The target is a DUF1292 domain-containing protein from Clostridium; DUF marks a domain of unknown function, and the chain shown may be one domain of a longer protein.

Target sequence: MTVNSVMAFRDEQGNRIEYKILDEIIVNKTGYLIMSPVNNAEAYEFYKLKFDKHMDEELLSVDDNKEIEMVKNASHLKF

The site on the target is built mostly from strands, and it has two characters. One part is greasy and aromatic: F9, Y19, I25, I26, L33, Y47, L49, F51, M55 and L59. The other is strongly acidic, with D11 and E12 on one side, D52, D56, E57 and E58 on another, and E24 near the edge. A binder here has to bury oily side chains and also answer a lot of negative charge.

The binder is a nanobody, a single antibody domain that makes most of its contacts through three loops, CDR1 to CDR3. Its residues are numbered straight along the chain, not by an antibody scheme.

Starting binder sequence: QVQLQESGGGLVQPGGSLTLSCAASGYTSSNQEFGWFRQAPGKENEGVAAISAFLGITTYADSVKGRFTISRDNAKDTVYLRMNSLKPEDTAIYYCASRDVTLRGPRGYRYWGQGTQVTVSS

Co-folded model of the target and the binder:
């Protein structure tokens, strides 16, 4: 994945939403994405990568403040 | 249209090693997740290993952890499955598969190879 790539997703209502991939990091063998909605470049969203038992990769929101700070400290981005 | 072609299967003795290759082409984005699946006669398709579109993150079925290694070489558009310490229970047709990474999109792998036979027998 190239940093600054735009990825399109569907929300729960089926609307197309686009995110810019700002950073990709591994901390303690867990992968994380930092993404920003293209329509709100000042908003940062944090996701962790998890495979389910069927080998599908899931992107899970990171909402825990300690986990967010750990990811921020490992990132090359400035917050 | 994504196309996947496996190679490297064959007959091997218990305890032996094989490396499978999967040549990939036709994808239009760099956000492809790849997986290896296997199906033994009379059994359901089983996920073996997967490699993320992101940073080379990997996962394995419990039955193969420590014995199998998935990897990818983006310069060659090839995904590998290195299989060590093979057991008769690993006998199956092995399939390479891929999907586009999604946030809340459809589950399941959409693109599949034709399969390569691995037989572990004395």
């Amino acid at each position: 994945m190239t940093v600054n790539s735009v990825m399109a997703f569907r929300d729960e209502q089926g609307n197309r939403i686009e995110y810019k991939i700002l950073d990709e990091i591994i901390v303690n063998k867990t992968g994380y994405l930092i993404m920003s909605p293209v329509n709100n470049a000042e908003a940062y969203e944090f996701y962790k990568l998890k495979f389910d038992k069927h080998m599908d990769e899931e992107l899970l929101s990171v909402d825990d403040n300690k986990e967010i700070e750990m990811v921020k400290n490992a990132s090359h981005l400035k917050f | 249209q994504v196309q996947l072609q496996e190679s490297g299967g064959g007959l091997v003795q218990p305890g032996g090693s094989l490396t499978l290759s999967c040549a990939a082409s036709g994808y239009t984005s760099s956000n492809q997740e790849f997986g290896w699946f296997r199906q033994a006669p009379g059994k359901e398709n089983e996920g073996v290993a997967a490699i993320s579109a992101f940073l080379g993150i990997t996962t394995y079925a419990d039955s193969v952890k420590g014995r199998f290694t998935i990897s990818r070489d983006n310069a060659k558009d090839t995904v590998y499955l290195r299989m060590n310490s093979l057991k008769p229970e690993d006998t199956a047709i092995y399939y390479c598969a891929s999907r586009d990474v999604t946030l809340r999109g459809p589950r399941g792998y959409r693109y599949w190879g034709q399969g390569t036979q691995v037989t572990v027998s004395s």

In the starting model, the binder's F54 and L55 (CDR2) and L103 (CDR3) covered greasy parts of the target, while R99 and R107 (CDR3) formed salt bridges with its acids. Every structure and every binding result described here was computed by a model; none was measured. Each mutant was compared with the baseline, meaning the best design so far.

The first mutant carried E33→H. E33, in CDR1, packed on the target's F51 and E57 and hydrogen-bonded to the backbone of E57, but its negative charge sat close to that of E57. Relative to the baseline, E33→H was predicted to make an equivalent binder of the target, so the baseline stayed. H33 still packed on F51 and E57, added D56, and hydrogen-bonded to E57 and to the backbone of M55. Framework residue F37 lost its packing on M55, which may have offset part of any benefit.

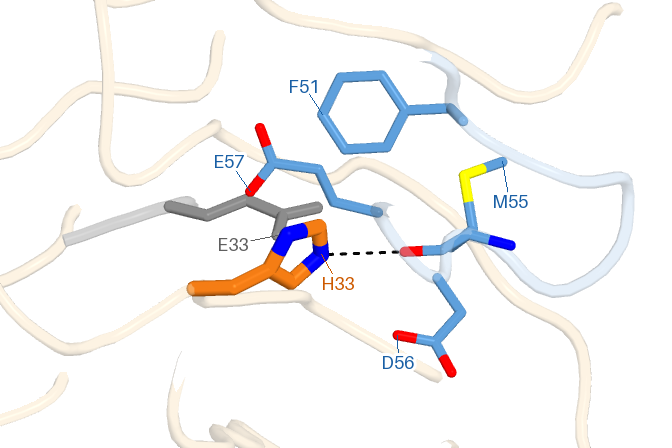
Close-up of E33→H, with the old side chain in gray, the new one in orange and the target's F51, M55, D56 and E57 in blue. Each close-up shows one of several predicted models, with close polar atoms joined by dashes; the text goes by what most predictions agree on, which may be fewer bonds.

The next mutant joined T58→G/L103→R. T58, in CDR2, made only slight contact with F51. L103, in CDR3, sat among the target's F9, Y19, Y47 and L59. In this binder, the pair was predicted to reduce binding severely, and the baseline stayed. The model gave no trustworthy placement for either new residue. A likely reason is that R103 put a charge into a greasy pocket, though the two changes were not separated.

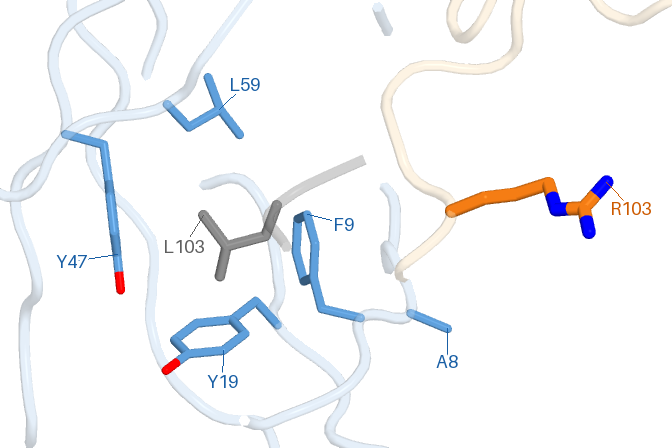
L103→R laid onto the earlier design's pose, with the target's A8, F9, Y19, Y47 and L59.

Then came V101→T, in CDR3, where V101 packed on the target's L59. With V101→T, the binder may well bind the target just as before, according to the prediction; the baseline stayed. T101 packed on L59 too. The two side chains are similar in size, which probably explains why so little changed.

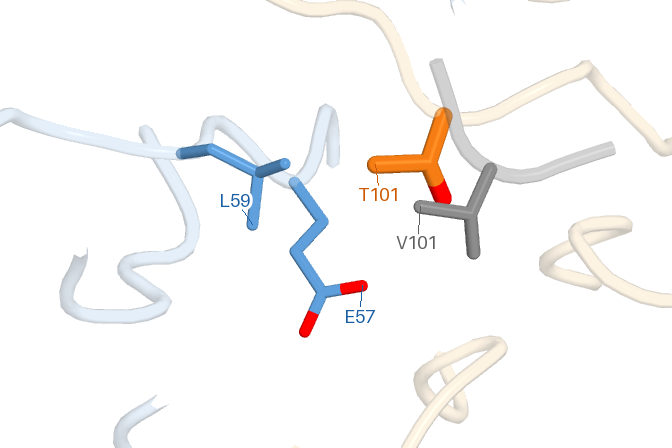
Close-up of V101→T, with the target's E57 and L59.

The fourth mutant combined E33→N/F54→L/G105→R. E33 had the contacts already described, F54 packed on the target's M7, L33 and L49, and G105, in CDR3, had no steady contact. The E33→N/F54→L/G105→R variant: no gain, no loss in predicted binding, and the baseline stayed. N33 kept one hydrogen bond, to E57. L54 packed on M7, F9, L33 and L59, and R105 only grazed E12. Elsewhere R107 lost its salt bridge with D52 and S52 its packing on F51, while I57 gained packing on F51 and D100 on R10. Gains and losses may have cancelled, but the model cannot say which change did what.

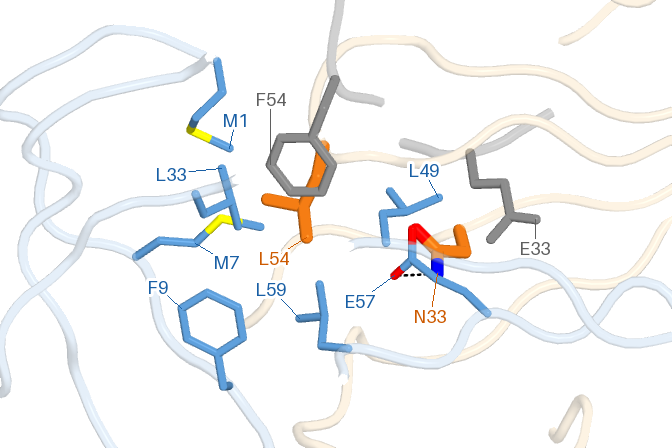
Close-up of E33→N and F54→L, with the target's M1, M7, F9, L33, L49, E57 and L59.

L103→V returned to the greasy pocket, this time with a smaller oily side chain. Relative to the baseline, it was predicted to make an equivalent binder, and the baseline stayed. V103 still packed on F9, Y47 and L59 but no longer on Y19, and its backbone paired with that of R10. The pocket seems to accept a smaller side chain as long as it is oily.

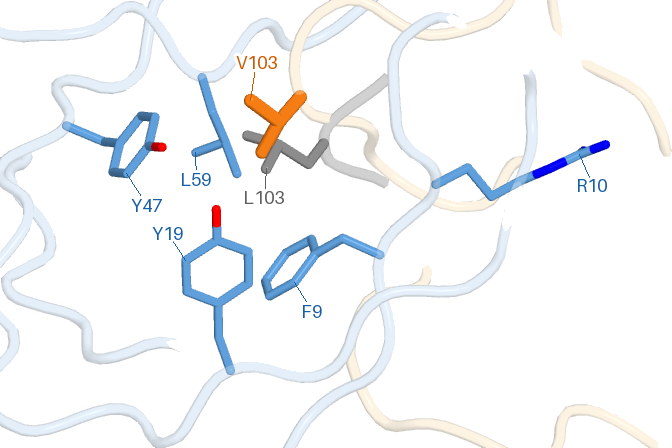
Close-up of L103→V, with the target's F9, R10, Y19, Y47 and L59.

The following mutant carried S52→Q/I57→F/R107→L. In CDR2, S52 packed on F51 and hydrogen-bonded to E57, and I57 lightly touched G31, L49 and F51. R107 made salt bridges with D52 and E58. In this binder, the three changes together were predicted to reduce binding severely; the baseline stayed. None of the new residues could be placed reliably. Replacing R107 with leucine gave up a positive charge facing acids, but larger side chains arrived at 52 and 57 in the same mutant, so the blame cannot be assigned.

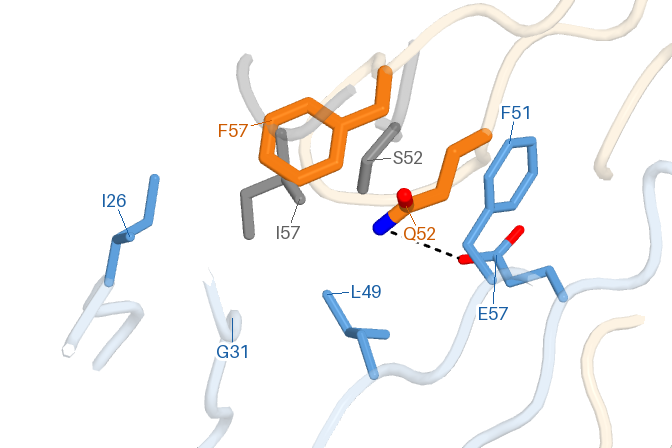
Close-up of S52→Q and I57→F, with the target's I26, G31, L49, F51 and E57.

F54→L/T102→L came next. F54 packed on M7, L33 and L49, and T102, in CDR3, lightly touched F9 and L59. With these changes, the binder may well bind the target less avidly, by the model's estimate, and the baseline stayed. Neither leucine had a dependable position. F54→L had already appeared in a mutant that held level, which throws some suspicion on T102→L, but the companion changes differed and neither was tested alone.

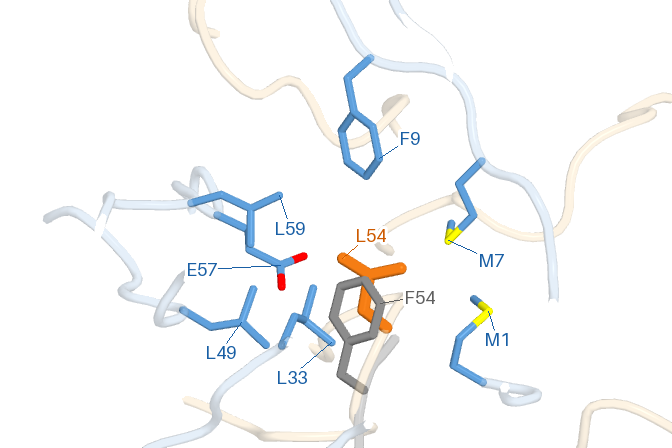
Close-up of F54→L, with the target's M1, M7, F9, L33, L49, E57 and L59.

Another CDR2 mutant changed three residues, S52→V/F54→M/L55→R. S52 and F54 had the contacts given above, and L55 packed on E24 and I26. The S52→V/F54→M/L55→R variant: drop; it was predicted to bind the target far worse. The baseline stayed, and the model settled on no position for the new side chains. V52 could not replace the hydrogen bond of S52 to E57, and R55 swapped an oily side chain for a charged one. Either could have contributed.

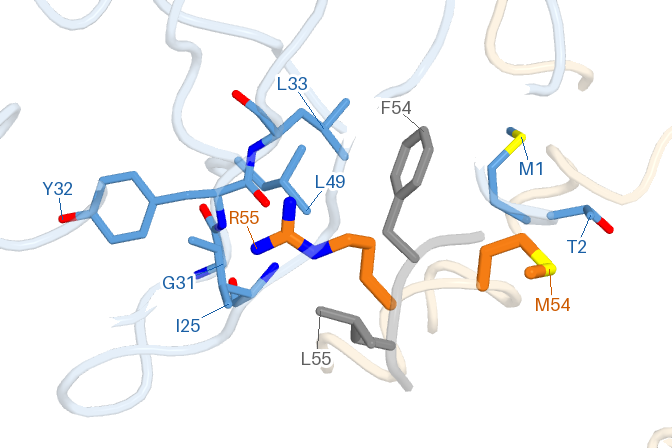
F54→M and L55→R laid onto the earlier design's pose, with the target's M1, T2, I25, G31, Y32, L33 and L49.

Position 55 appeared again in L55→H/T59→S/R99→K. L55 packed on E24 and I26, T59 (CDR2) on F51, and R99 packed on D56 and formed a salt bridge with it. Relative to the baseline, this trio was predicted to make an equivalent binder, and the baseline stayed. H55 kept the packing on E24 and I26 and hydrogen-bonded to E24, through both its side chain and its backbone. S59 still packed on F51, and K99 kept the salt bridge. Each replacement preserved the main character of its contact, which probably explains the level result.

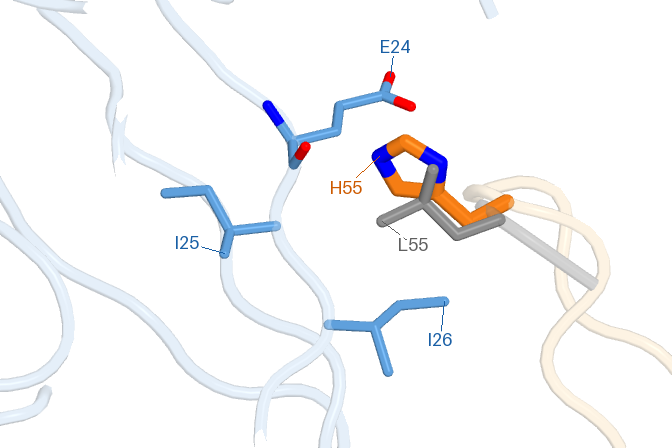
Close-up of L55→H, with the target's E24, I25 and I26.

L55→R/L103→W touched two greasy contacts at once: L55 on E24 and I26, and L103 on F9, Y19, Y47 and L59. In this binder, the pair was predicted to reduce binding severely, so the baseline stayed. Neither new side chain had a reliable position. Tryptophan is oily but much larger than leucine, so crowding is a fair suspicion at 103; R55 may share the blame.

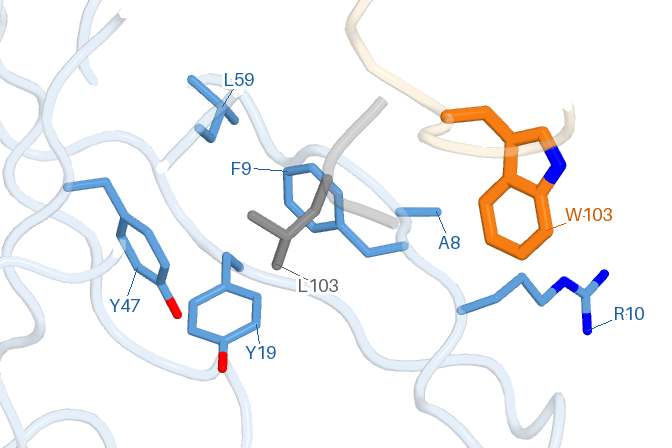
L103→W laid onto the earlier design's pose, with the target's A8, F9, R10, Y19, Y47 and L59.

G108→D was a single change in CDR3. G108 had no side chain to offer, but its backbone hydrogen-bonded to the target's D56. With G108→D, the binder may well bind the target much less avidly, the model predicted; the baseline stayed. D108 could not be placed with confidence. The likely reason is charge: aspartate put a negative group beside D56, itself negative.

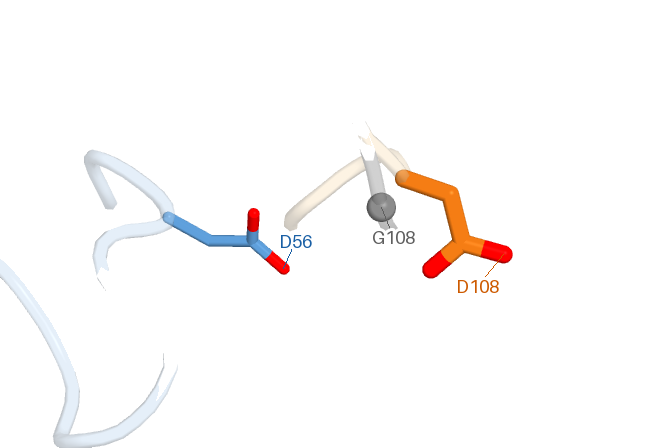
G108→D laid onto the earlier design's pose, with the target's D56.

The next mutant paired E33→Q/R99→K. E33 packed on F51 and E57, with its charge close to E57, and R99 held D56 by packing and a salt bridge. The E33→Q/R99→K variant: keeper; it was predicted to bind the target better, and it became the new baseline. Q33 packed on E57 and hydrogen-bonded to D56 and to the backbones of M55 and E57, while K99 kept both of R99's contacts. Losing the negative charge may have helped, but H33 and N33 had lost it too without a gain, so the wider set of hydrogen bonds could matter as well.

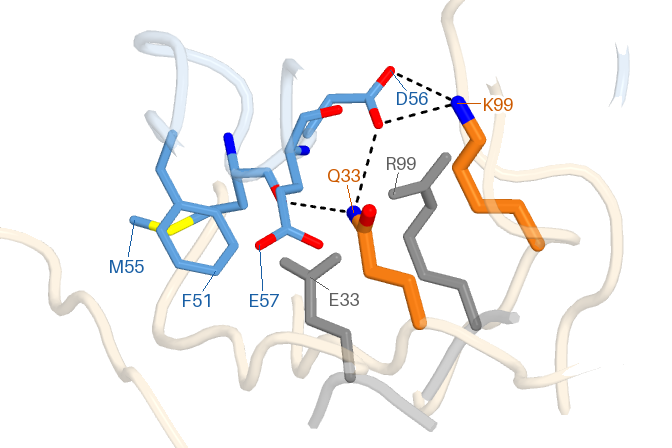
Close-up of E33→Q and R99→K, with the target's F51, M55, D56 and E57.

On this new baseline, I51→M/G105→S was tried. I51 (CDR2) lightly touched F51, and G105 now lay near R10, D11 and E12. Relative to the baseline, the pair was predicted to make a poorer binder, and the baseline stayed. M51 still only brushed F51, and S105 held no steady contact. Q33 lost its hydrogen bond to D56, and R107 its packing on E58. Those losses fit the result, but do not show which change caused them.

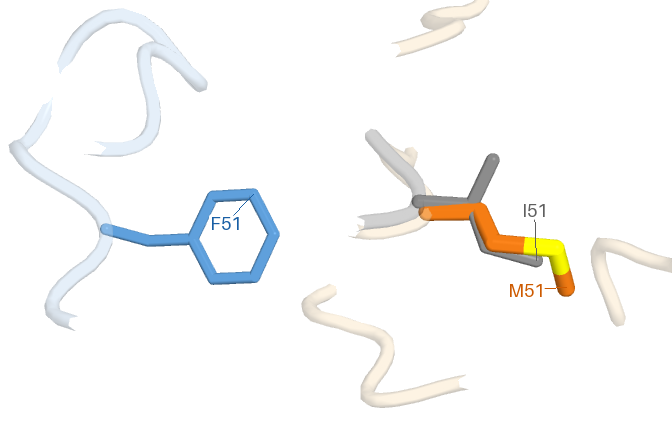
Close-up of I51→M, with the target's F51.

I57→G/R107→K followed. I57 lightly touched G31, L49 and F51. R107 now made salt bridges with D52, D56 and E58, packed on D56 and E58, and hydrogen-bonded to the backbones of D56 and E57. In this binder, the pair was predicted not to alter binding, and the baseline stayed. G57 touched only F51, and K107 kept the salt bridges with D52 and E58. Keeping the positive charge may have been enough to hold binding level, even with fewer contacts.

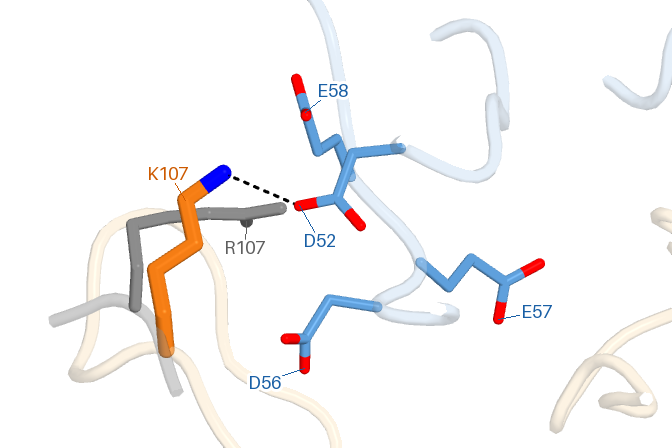
Close-up of R107→K, with the target's D52, D56, E57 and E58.

A50→S was tested alone. A50, in CDR2, packed on the target's F51 and M55. With A50→S, the binder may well bind the target less avidly, the model predicted, and the baseline stayed. S50 packed on M55 and hydrogen-bonded to its backbone, but lost F51, and Q33 lost its hydrogen bond to D56. A polar side chain in place of a small oily one probably suited F51 less well.

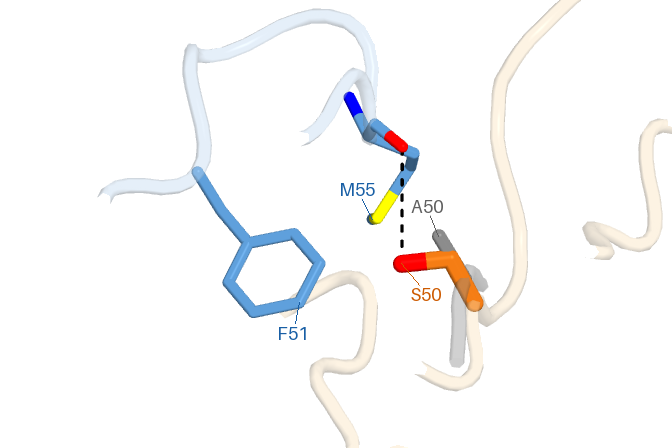
Close-up of A50→S, with the target's F51 and M55.

K99→R reversed one of the two changes adopted earlier. K99 packed on D56 and formed a salt bridge with it. The K99→R variant: no gain, no loss in predicted binding, and K99 stayed in the baseline. R99 kept both contacts and added a hydrogen bond to the backbone of E57, while Q33 lost its bond to D56. Either positive side chain seems to serve here. That also suggests that Q33, more than K99, lay behind the earlier gain.

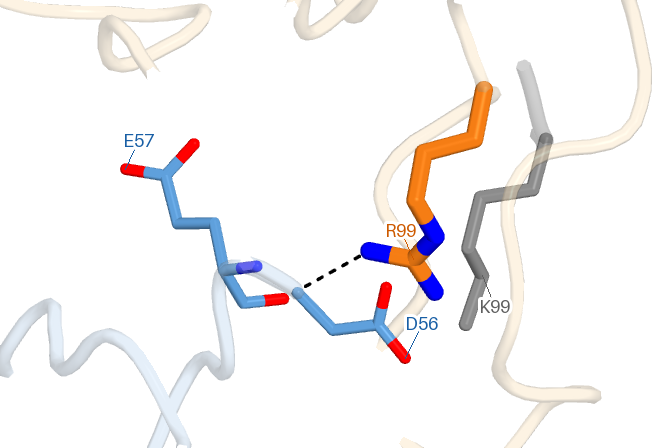
Close-up of K99→R, with the target's D56 and E57.

A50→S/G105→F/R107→G brought position 50 back in new company. A50 packed on F51 and M55, G105 lightly touched R10, D11 and E12, and R107 had its broad set of contacts with D52, D56, E57 and E58. Relative to the baseline, the trio was predicted to make a better binder, and all three changes were carried forward. S50 packed on M55. F105 packed on D11 and E12, and its backbone hydrogen-bonded to E58. G107 barely reached D56, so the salt bridges of R107 were gone. K99 gained a hydrogen bond to the backbone of E57, and V101 gained packing on E57. Since A50→S alone had been predicted to weaken binding, the gain probably depended on F105, G107 or the combination; the new contacts of F105 are one plausible source.

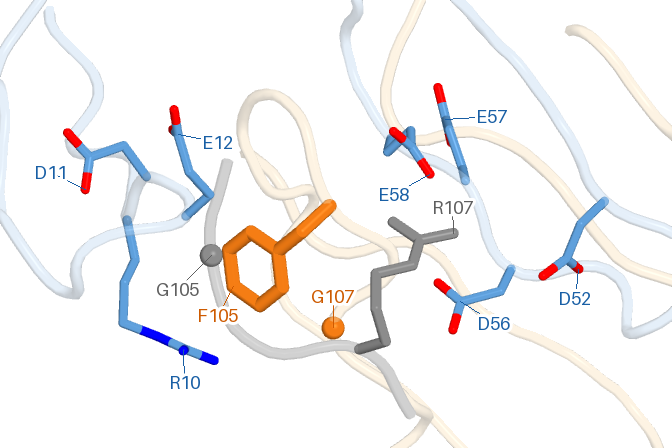
Close-up of G105→F and R107→G, with the target's R10, D11, E12, D52, D56, E57 and E58.

The last mutant was S30→G. S30, in CDR1, made only slight contact with M7. In this binder, S30→G was predicted to boost binding, and it became the baseline. G30 touched M7 just as lightly, so the contacts do not explain the gain.

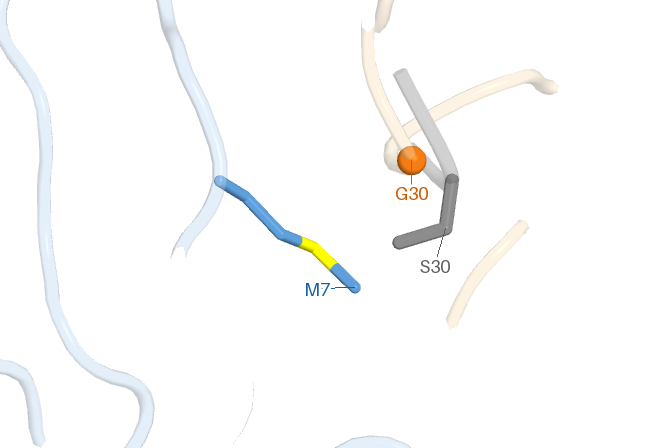
Close-up of S30→G, with the target's M7.

That mutant was the best design overall, predicted to bind far better than the starting one. It carried S30→G, E33→Q, A50→S, R99→K, G105→F and R107→G.

Final binder sequence: QVQLQESGGGLVQPGGSLTLSCAASGYTSGNQQFGWFRQAPGKENEGVASISAFLGITTYADSVKGRFTISRDNAKDTVYLRMNSLKPEDTAIYYCASKDVTLRFPGGYRYWGQGTQVTVSS

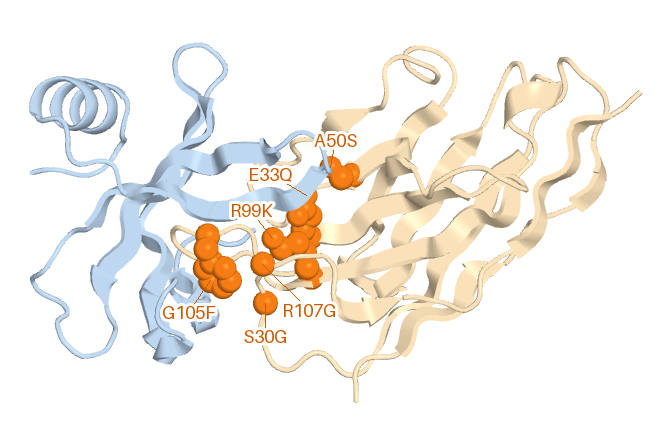
The whole final complex, with the target in pale blue, the binder in pale orange and the side chains that differ from the start as orange spheres.

What, then, does this target want from a binder? The predictions favor an oily side chain of moderate size at 103, against F9, Y47 and L59: leucine and valine both served, while arginine and tryptophan appeared only in mutants that fell far behind, each with a partner change. At 54, phenylalanine covers M7, F9 and L33 in the final model; leucine gave mixed results in combinations. At 55, leucine fits beside E24 and I26, histidine was tolerated in company, and arginine is best avoided, since both mutants carrying it did badly.

Facing the acids, the predictions favor a positive side chain at 99, lysine or arginine, to pair with D56, and a neutral glutamine at 33, near E57. Position 108 should stay glycine, because aspartate there was costly on its own. Arginine at 107 can be given up, at least when S50 and F105 are present, so not every salt bridge is essential. Phenylalanine at 105 is promising against D11 and E12, though it was never tested alone. Serine at 50 was unfavorable by itself and belongs only with those partners. Glycine at 30 was favored for reasons the contacts do not show. Above all, the predictions advise against adding negative charge near D56 or burying a positive charge in the greasy pocket around F9.